Interviewer: A methionine on the target, a predicted kinase from Actinoplanes, lies among several side chains of our starting minibinder.

The target sequence is: MRRRLIITRGLPAAGKTTRALRWVAEDPERRARVGTDQIAAMLHPQVLLGDDNDYTMLYARREQLVVNAVIEALLRSGMDVVCDDTFLVPHYLETARDLAERCGADLVVWDMIDVDIEVCIARDEQRGRNGGRSIGEQTIRNKHRLYREHAPLATVGESH

The starting binder is: MEELLKHRNNPSFQIMLEEVERLRRKGYSPDKVIVLLEWYFEEKGLSDREQELIEIVKEYVREQ

This is the structural model for those sequences.
């Protein structure tokens, strides 16, 4: 039986992590979640909090290498995997597709881009008020605008 | 070409050039490469120095 690599697609605060956690809870012995934020925090907890980091791309590359290695190990051990992140930019979708192919797994996309942007913004603000991490309205609107402007590139470059 | 040599040892610059090559292998035109680079990097949030480097990379792509 071929394993599944599931990725989420959607704006920050769309409910991707909640969906991933529920899915794992249905069969925790055979299902795993790989949270990219958790891996980033493991690798660069203090540096990733600052905006003046001169090596942002280096840290992003290290994060992606570790995320991919973890996903591959879990798939090869016989688990189905969900990786929850925005997956709006074609680079990450293309990377996930290549990884699934190398592991003999099926790529599954949970597309949650249709969650209302105003709901996402409100949830994000609520997290900030409750002491959690807030991404910010401007950032969420920018991600949405770029996705809407360039979605044909994401579809054409990624559908095959 | 001289700008590429000045920054060739900067890790972020190397990663930017690797992404250009990856996008070219997928068959994207220079204009699409530039759009996809900007989108990828906006997702990551670039430092001031990395913002300078990406402009050099975009000019390199335009000249190809």
């Amino acid at each position: 039986m071929r394993r599944r690599l599931i990725i989420t697609r959607g704006l920050p605060a769309a409910g991707k992590t909640t969906r991933a956690l529920r899915w794992v809870a249905e069969d925790p012995e055979r299902r795993a979640r790989v949270g990219t934020d958790q891996i980033a925090a493991m690798l660069h907890p203090q540096v990733l909090l600052g905006d003046d980091n001169d090596y942002t791309m280096l840290y992003a590359r290290r994060e992606q290498l570790v995320v991919n290695a973890v996903i591959e190990a879990l798939l090869r051990s016989g688990m189905d995997v969900v990786c929850d992140d925005t997956f709006l930019v074609p680079h990450y979708l293309e990377t996930a597709r290549d990884l699934a192919e190398r592991c003999g797994a099926d790529l599954v996309v949970w597309d949650m881009i249709d969650v209302d942007i105003e709901v996402c913004i409100a949830r994000d603000e609520q997290r900030g008020r409750n002491g959690g991490r807030s991404i910010g309205e401007q950032t969420i609107r920018n991600k949405h605008r770029l996705y809407r402007e360039h979605a044909p590139l994401a579809t054409v470059g990624e559908s095959h | 070409m001289e700008e590429l040599l000045k920054h060739r040892n900067n890790p972020s610059f190397q990663i930017m050039l690797e992404e250009v090559e990856r996008l070219r292998r997928k068959g994207y035109s220079p204009d699409k490469v530039i759009v996809l680079l900007e989108w990828y990097f906006e997702e990551k949030g670039l430092s001031d120095r990395e913002q300078e480097l990406i402009e050099i990379v975009k000019e390199y792509v335009r000249e190809q």

What kind of evidence do we have?

Designer: The complexes are computer models, and every binding outcome is predicted from them, not measured.

Interviewer: We begin with E42R/S47T. Binder Glu42 grazes target Leu146, and Ser47 hydrogen-bonds to the backbone of target Asn53. What is the expected affinity change?

Designer: An increase, making this the current lead. Arg42 has no lasting contact, while Thr47 keeps the bond and also rests against target Asn53. Its extra methyl may help, but either substitution could be responsible.

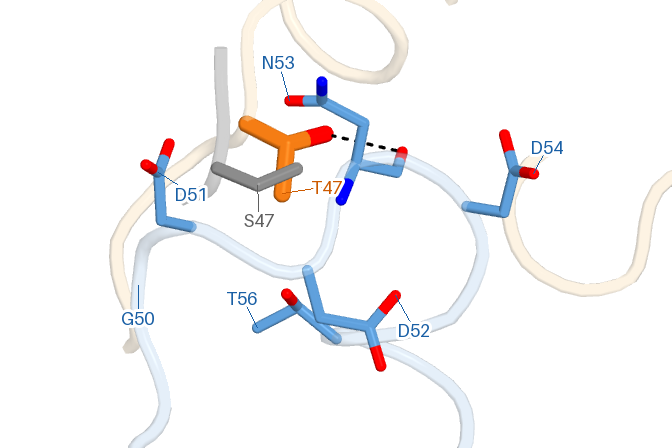
S47T near target Asn53 and Asp54, with the old side chain gray, the new one orange and target residues blue. These views use one predicted model apiece and draw its polar contacts as dashes; a bond that most other predictions lack is treated as absent in the text.

Interviewer: In Y28F/L36W, Tyr28 starts out hydrogen-bonded to target Glu94, and Leu36 against target Pro90 and Leu153. What happens to binding?

Designer: It is predicted to suffer greatly, with no reliable placement of the binder. Tryptophan may be too bulky there, or tyrosine's hydroxyl may be missed.

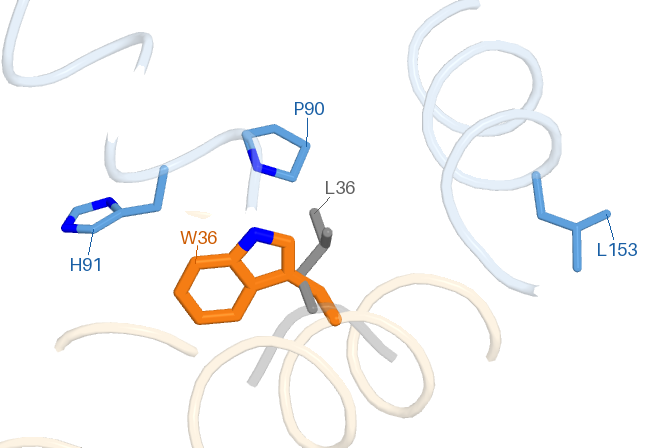
L36W beside target Pro90, His91 and Leu153.

Interviewer: W39S replaces a tryptophan nestled among target Leu88, Val89, Pro90, Leu146, Tyr147 and His150. Better, worse or a tie?

Designer: Far worse, by prediction. Serine hydrogen-bonds to the target's His91 backbone but misses Leu88, Leu146 and Tyr147, probably leaving a largely hydrophobic pocket underfilled.

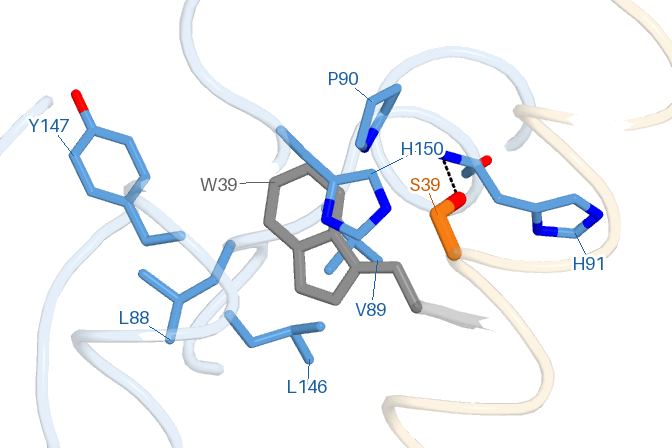
W39S among target Val89, Pro90, Tyr147 and His150.

Interviewer: E43D shortens a glutamate that touches target Val89 and forms a salt bridge with target Lys143. How should affinity change?

Designer: It is expected to rise, and Asp43 joins the current lead. Both interactions persist, so the contacts don't explain the gain. Perhaps the shorter chain gives up less freedom on binding.

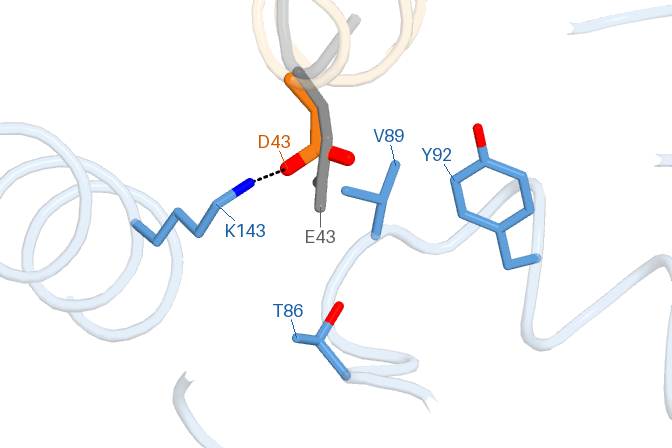
E43D near target Val89 and Lys143.

Interviewer: Y28K/F41A changes the tyrosine bonded to target Glu94 and a phenylalanine lying on target Met57. What does that do?

Designer: It severely impairs modelled binding. Lys28 only brushes target Glu94 despite their opposite charges, and Ala41 makes no stable contact. Losing either ring could be the cause.

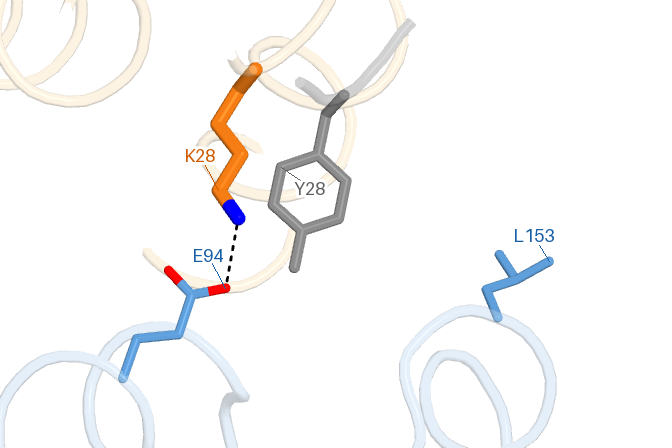
Y28K near target Glu94 and Leu153.

Interviewer: Take K26I/E50I. Lys26 touches target Glu94 and pairs with target Asp98; Glu50 meets target Thr56 and hydrogen-bonds to the neighbouring Met57 backbone. How would you tag it?

Designer: Much worse in the prediction. Ile26 loses contact, and Ile50 merely skims target Asn53 and Thr56. Isoleucine's side chain can replace neither polar interaction, a plausible cost.

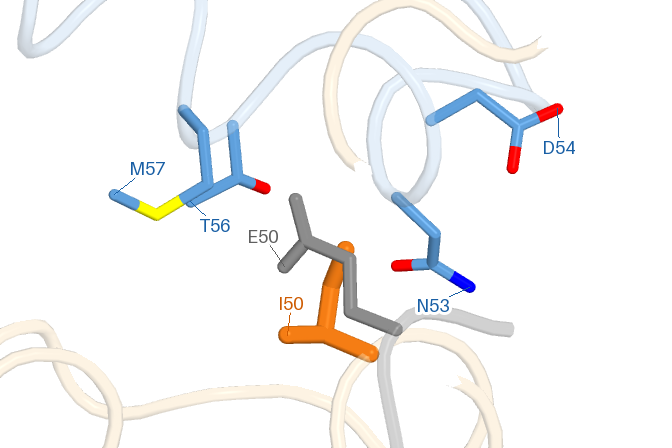
E50I beside target Asn53, Thr56 and Met57.

Interviewer: With Y40L/T47R, we replace the tyrosine against target Met57, His91 and Tyr92, and the threonine against target Asn53. Any expected affinity change?

Designer: None to speak of, so the current lead stays. Leu40 trades target Met57 for Val89, while Arg47 lies along target Asn53, Asp54 and Thr56 and bonds backbone to backbone with target Tyr55. Both may be tolerated, or their effects may cancel.

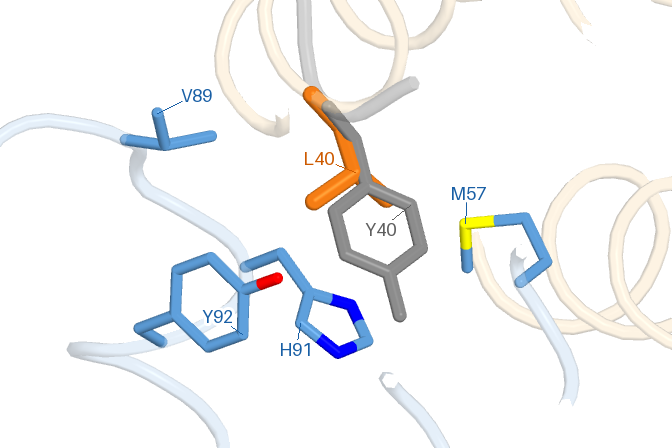
Y40L among target Met57, Val89, His91 and Tyr92.

Interviewer: L36Q/D43E alters the leucine on target Pro90 and Leu153, and the aspartate paired with target Lys143. Explain its effect.

Designer: It weakens predicted binding. Gln36 loses target Leu153, while Glu43 keeps the salt bridge. Undoing the earlier shortening probably costs something, and a polar amide may suit that hydrophobic patch poorly.

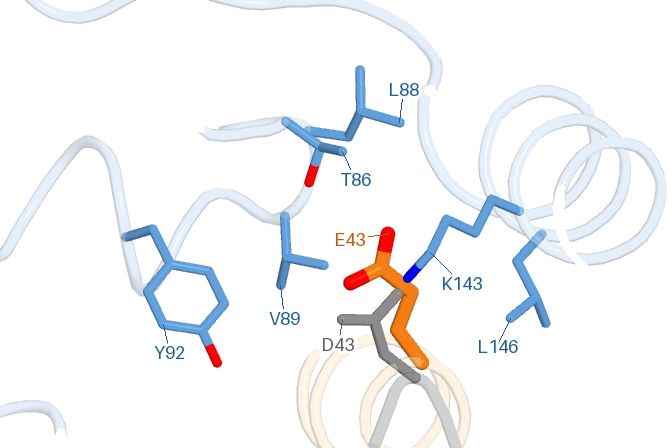
D43E near target Val89, Lys143 and Leu146.

Interviewer: L36T/L46V changes that same leucine along with Leu46, a loop residue with no persistent target contact. Better, worse or level?

Designer: Far worse as computed, with no dependable bound arrangement. Threonine may be too short and polar for target Pro90 and Leu153, though Val46 could also disturb the binder's loop.

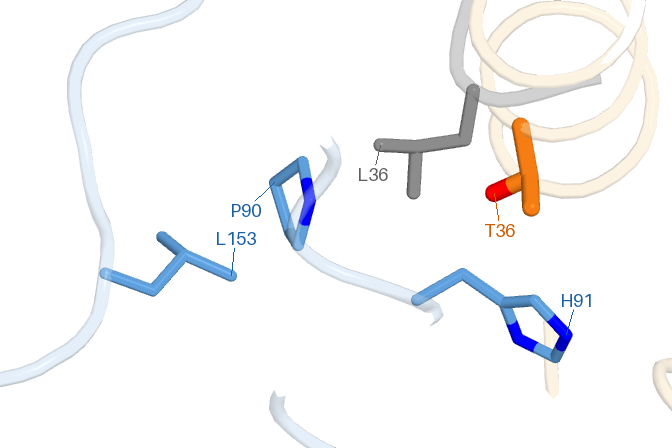
L36T beside target Pro90 and Leu153.

Interviewer: F41A/E52L replaces the phenylalanine on target Met57 and a glutamate in the binder's fourth helix that has no regular target partner. Which way does expected affinity move?

Designer: Up, and both substitutions enter the current lead. Ala41 still touches target Met57, now joined by binder Ser12 and Met16, while Leu52 stays off the target. The binder may settle differently around the methionine, or leucine may stabilize its helix; this round can't separate them.

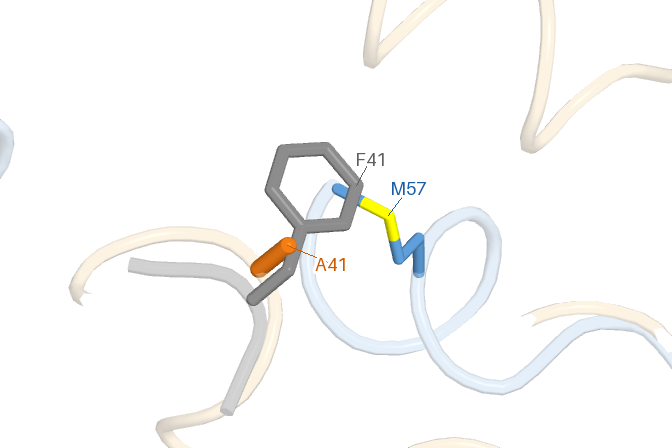
F41A next to target Met57.

Interviewer: Now Y28K alone. In the current lead, this loop tyrosine only grazes target Glu94 and Leu153. What does it do to binding?

Designer: Predicted binding deteriorates sharply, and no convincing complex emerges. Such faint contacts don't explain that; the ring may support the binder's own fold. It also suggests Y28K was the trouble in Y28K/F41A.

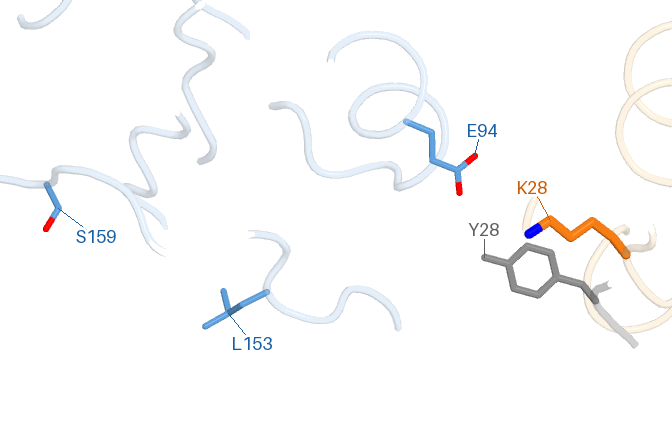
Y28K with target Glu94, Leu153 and Ser159.

Interviewer: R22E reverses the charge of a second-helix arginine salt-bridged to target Glu94. Your verdict?

Designer: Worse, in the model. Glu22 holds no contact with the target, probably because an acid cannot replace arginine's attraction to another acid.

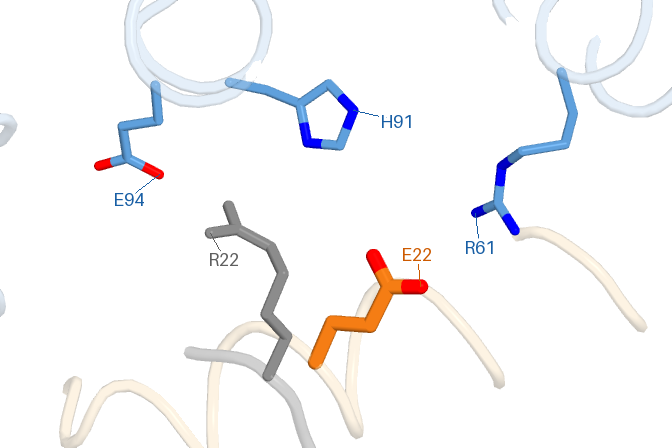
R22E near target Arg61, His91 and Glu94.

Interviewer: In K32W/D43Q, the old lysine just reaches target Leu153, and the aspartate engages target Val89, Tyr92 and Lys143. What is expected of affinity?

Designer: A large decrease, with the binder's position left uncertain. Neutral glutamine cannot form the salt bridge, a likely cost, although tryptophan's bulk may contribute.

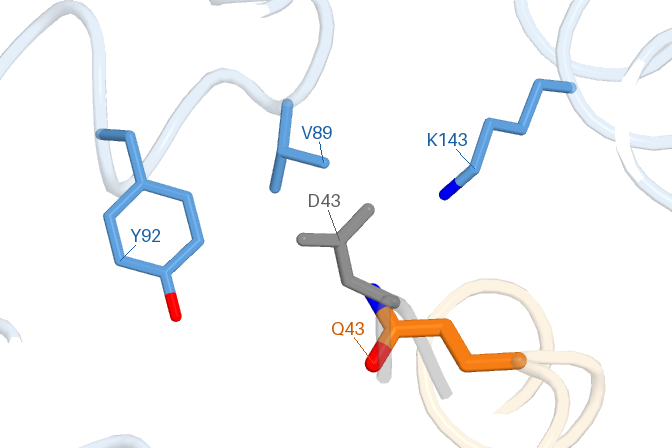
D43Q, overlaid on the earlier design's pose, near target Val89, Tyr92 and Lys143.

Interviewer: I15L/R22I changes an isoleucine against target Met57, Leu58 and Arg61, plus the arginine paired with target Glu94. How does binding respond?

Designer: It is predicted to weaken greatly. Leu15 keeps the same partners, but Ile22 only brushes target Arg61 and His91. The missing salt bridge is a suspect, as is altered packing, since binder Pro11 loses target Tyr55 and Leu58.

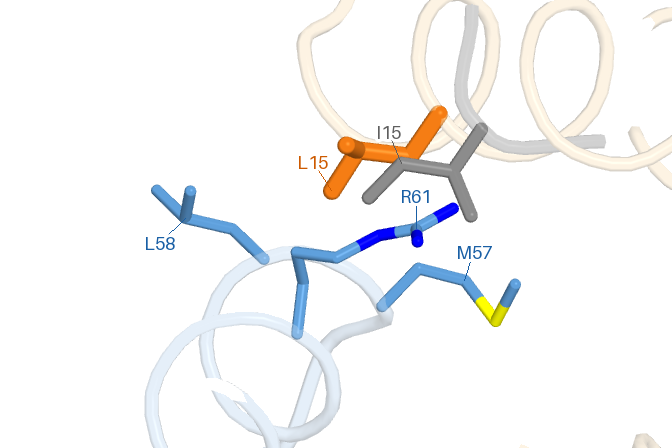
I15L beside target Met57, Leu58 and Arg61.

Interviewer: Consider E19Q/D43E. Glu19 hydrogen-bonds to target His91, and Asp43 pairs with target Lys143. Better, worse or a tie?

Designer: Far worse, computationally. Gln19 loses the hydrogen bond. Glu43 retains the bridge and bonds to target Thr86, but approaches the target's negative Asp85. Both the lost bond and charge repulsion may matter.

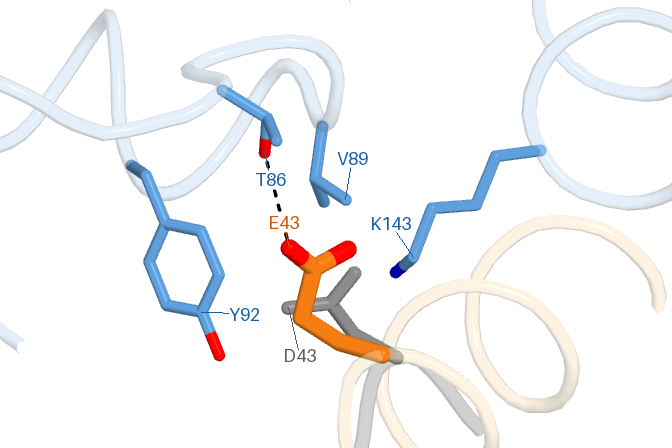
D43E among target Thr86, Val89, Tyr92 and Lys143.

Interviewer: D43L puts leucine where aspartate meets target Val89, Tyr92 and Lys143. What is the expected affinity change?

Designer: A steep drop, with no trustworthy binding pose. Leucine is similarly branched but uncharged, which suggests the carboxylate is what counts.

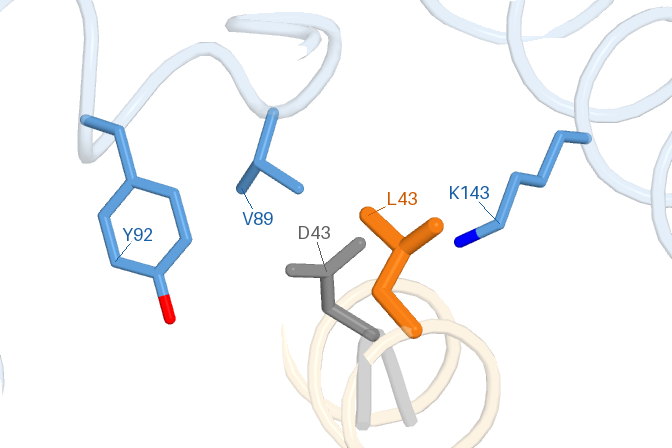
D43L near target Val89, Tyr92 and Lys143.

Interviewer: W39L replaces the tryptophan in the pocket described earlier, where it now also touches target Ala154. Explain what that does.

Designer: It impairs predicted binding. Leu39 reaches only target Pro90 and His150, so hydrophobicity without the broad ring seems insufficient.

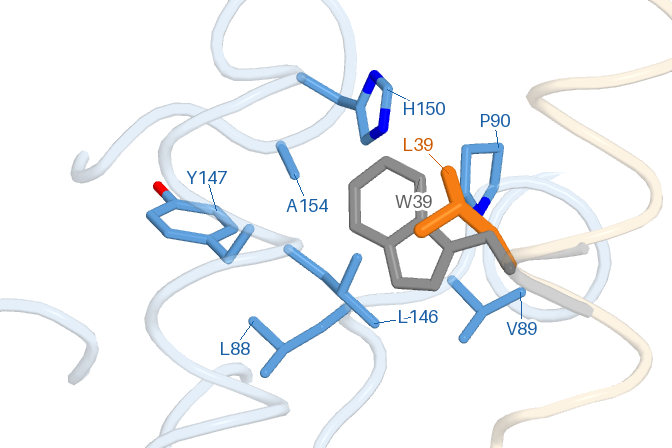
W39L among target Leu88, Pro90, Tyr147 and His150.

Interviewer: Which design comes out best overall?

Designer: The one carrying F41A/E42R/E43D/S47T/E52L, predicted to bind far better than the start, with a confidently modelled interface.

Its sequence is: MEELLKHRNNPSFQIMLEEVERLRRKGYSPDKVIVLLEWYARDKGLTDREQLLIEIVKEYVREQ

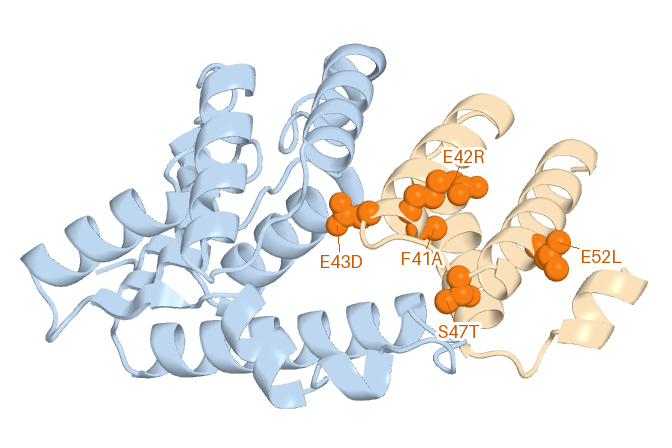
The final complex, with the target pale blue, the binder pale orange and side chains that differ from the start as orange spheres.

Interviewer: So what does this target want from a binder?

Designer: The predictions favor a large aromatic at binder position 39, filling the pocket around target Pro90 and Tyr147, and a short acid at 43, facing target Lys143. They also favor a positive charge at 22 for target Glu94, and tyrosine over lysine at 28, perhaps for the fold. Single substitutions support each of these.

Paired substitutions suggest, less firmly, keeping binder Leu36 on target Pro90 and Leu153, Glu19 bonded to target His91, and Glu50 bonded to the target backbone at Thr56 and Met57. That methionine sits among mostly hydrophobic binder residues, including Ile15, Met16, Tyr40 and Leu46, and position 41 can be small. Avoid shrinking the binder's Trp39, neutralizing or lengthening its Asp43, reversing the charge of its Arg22, and probably putting bulky or polar side chains at 36.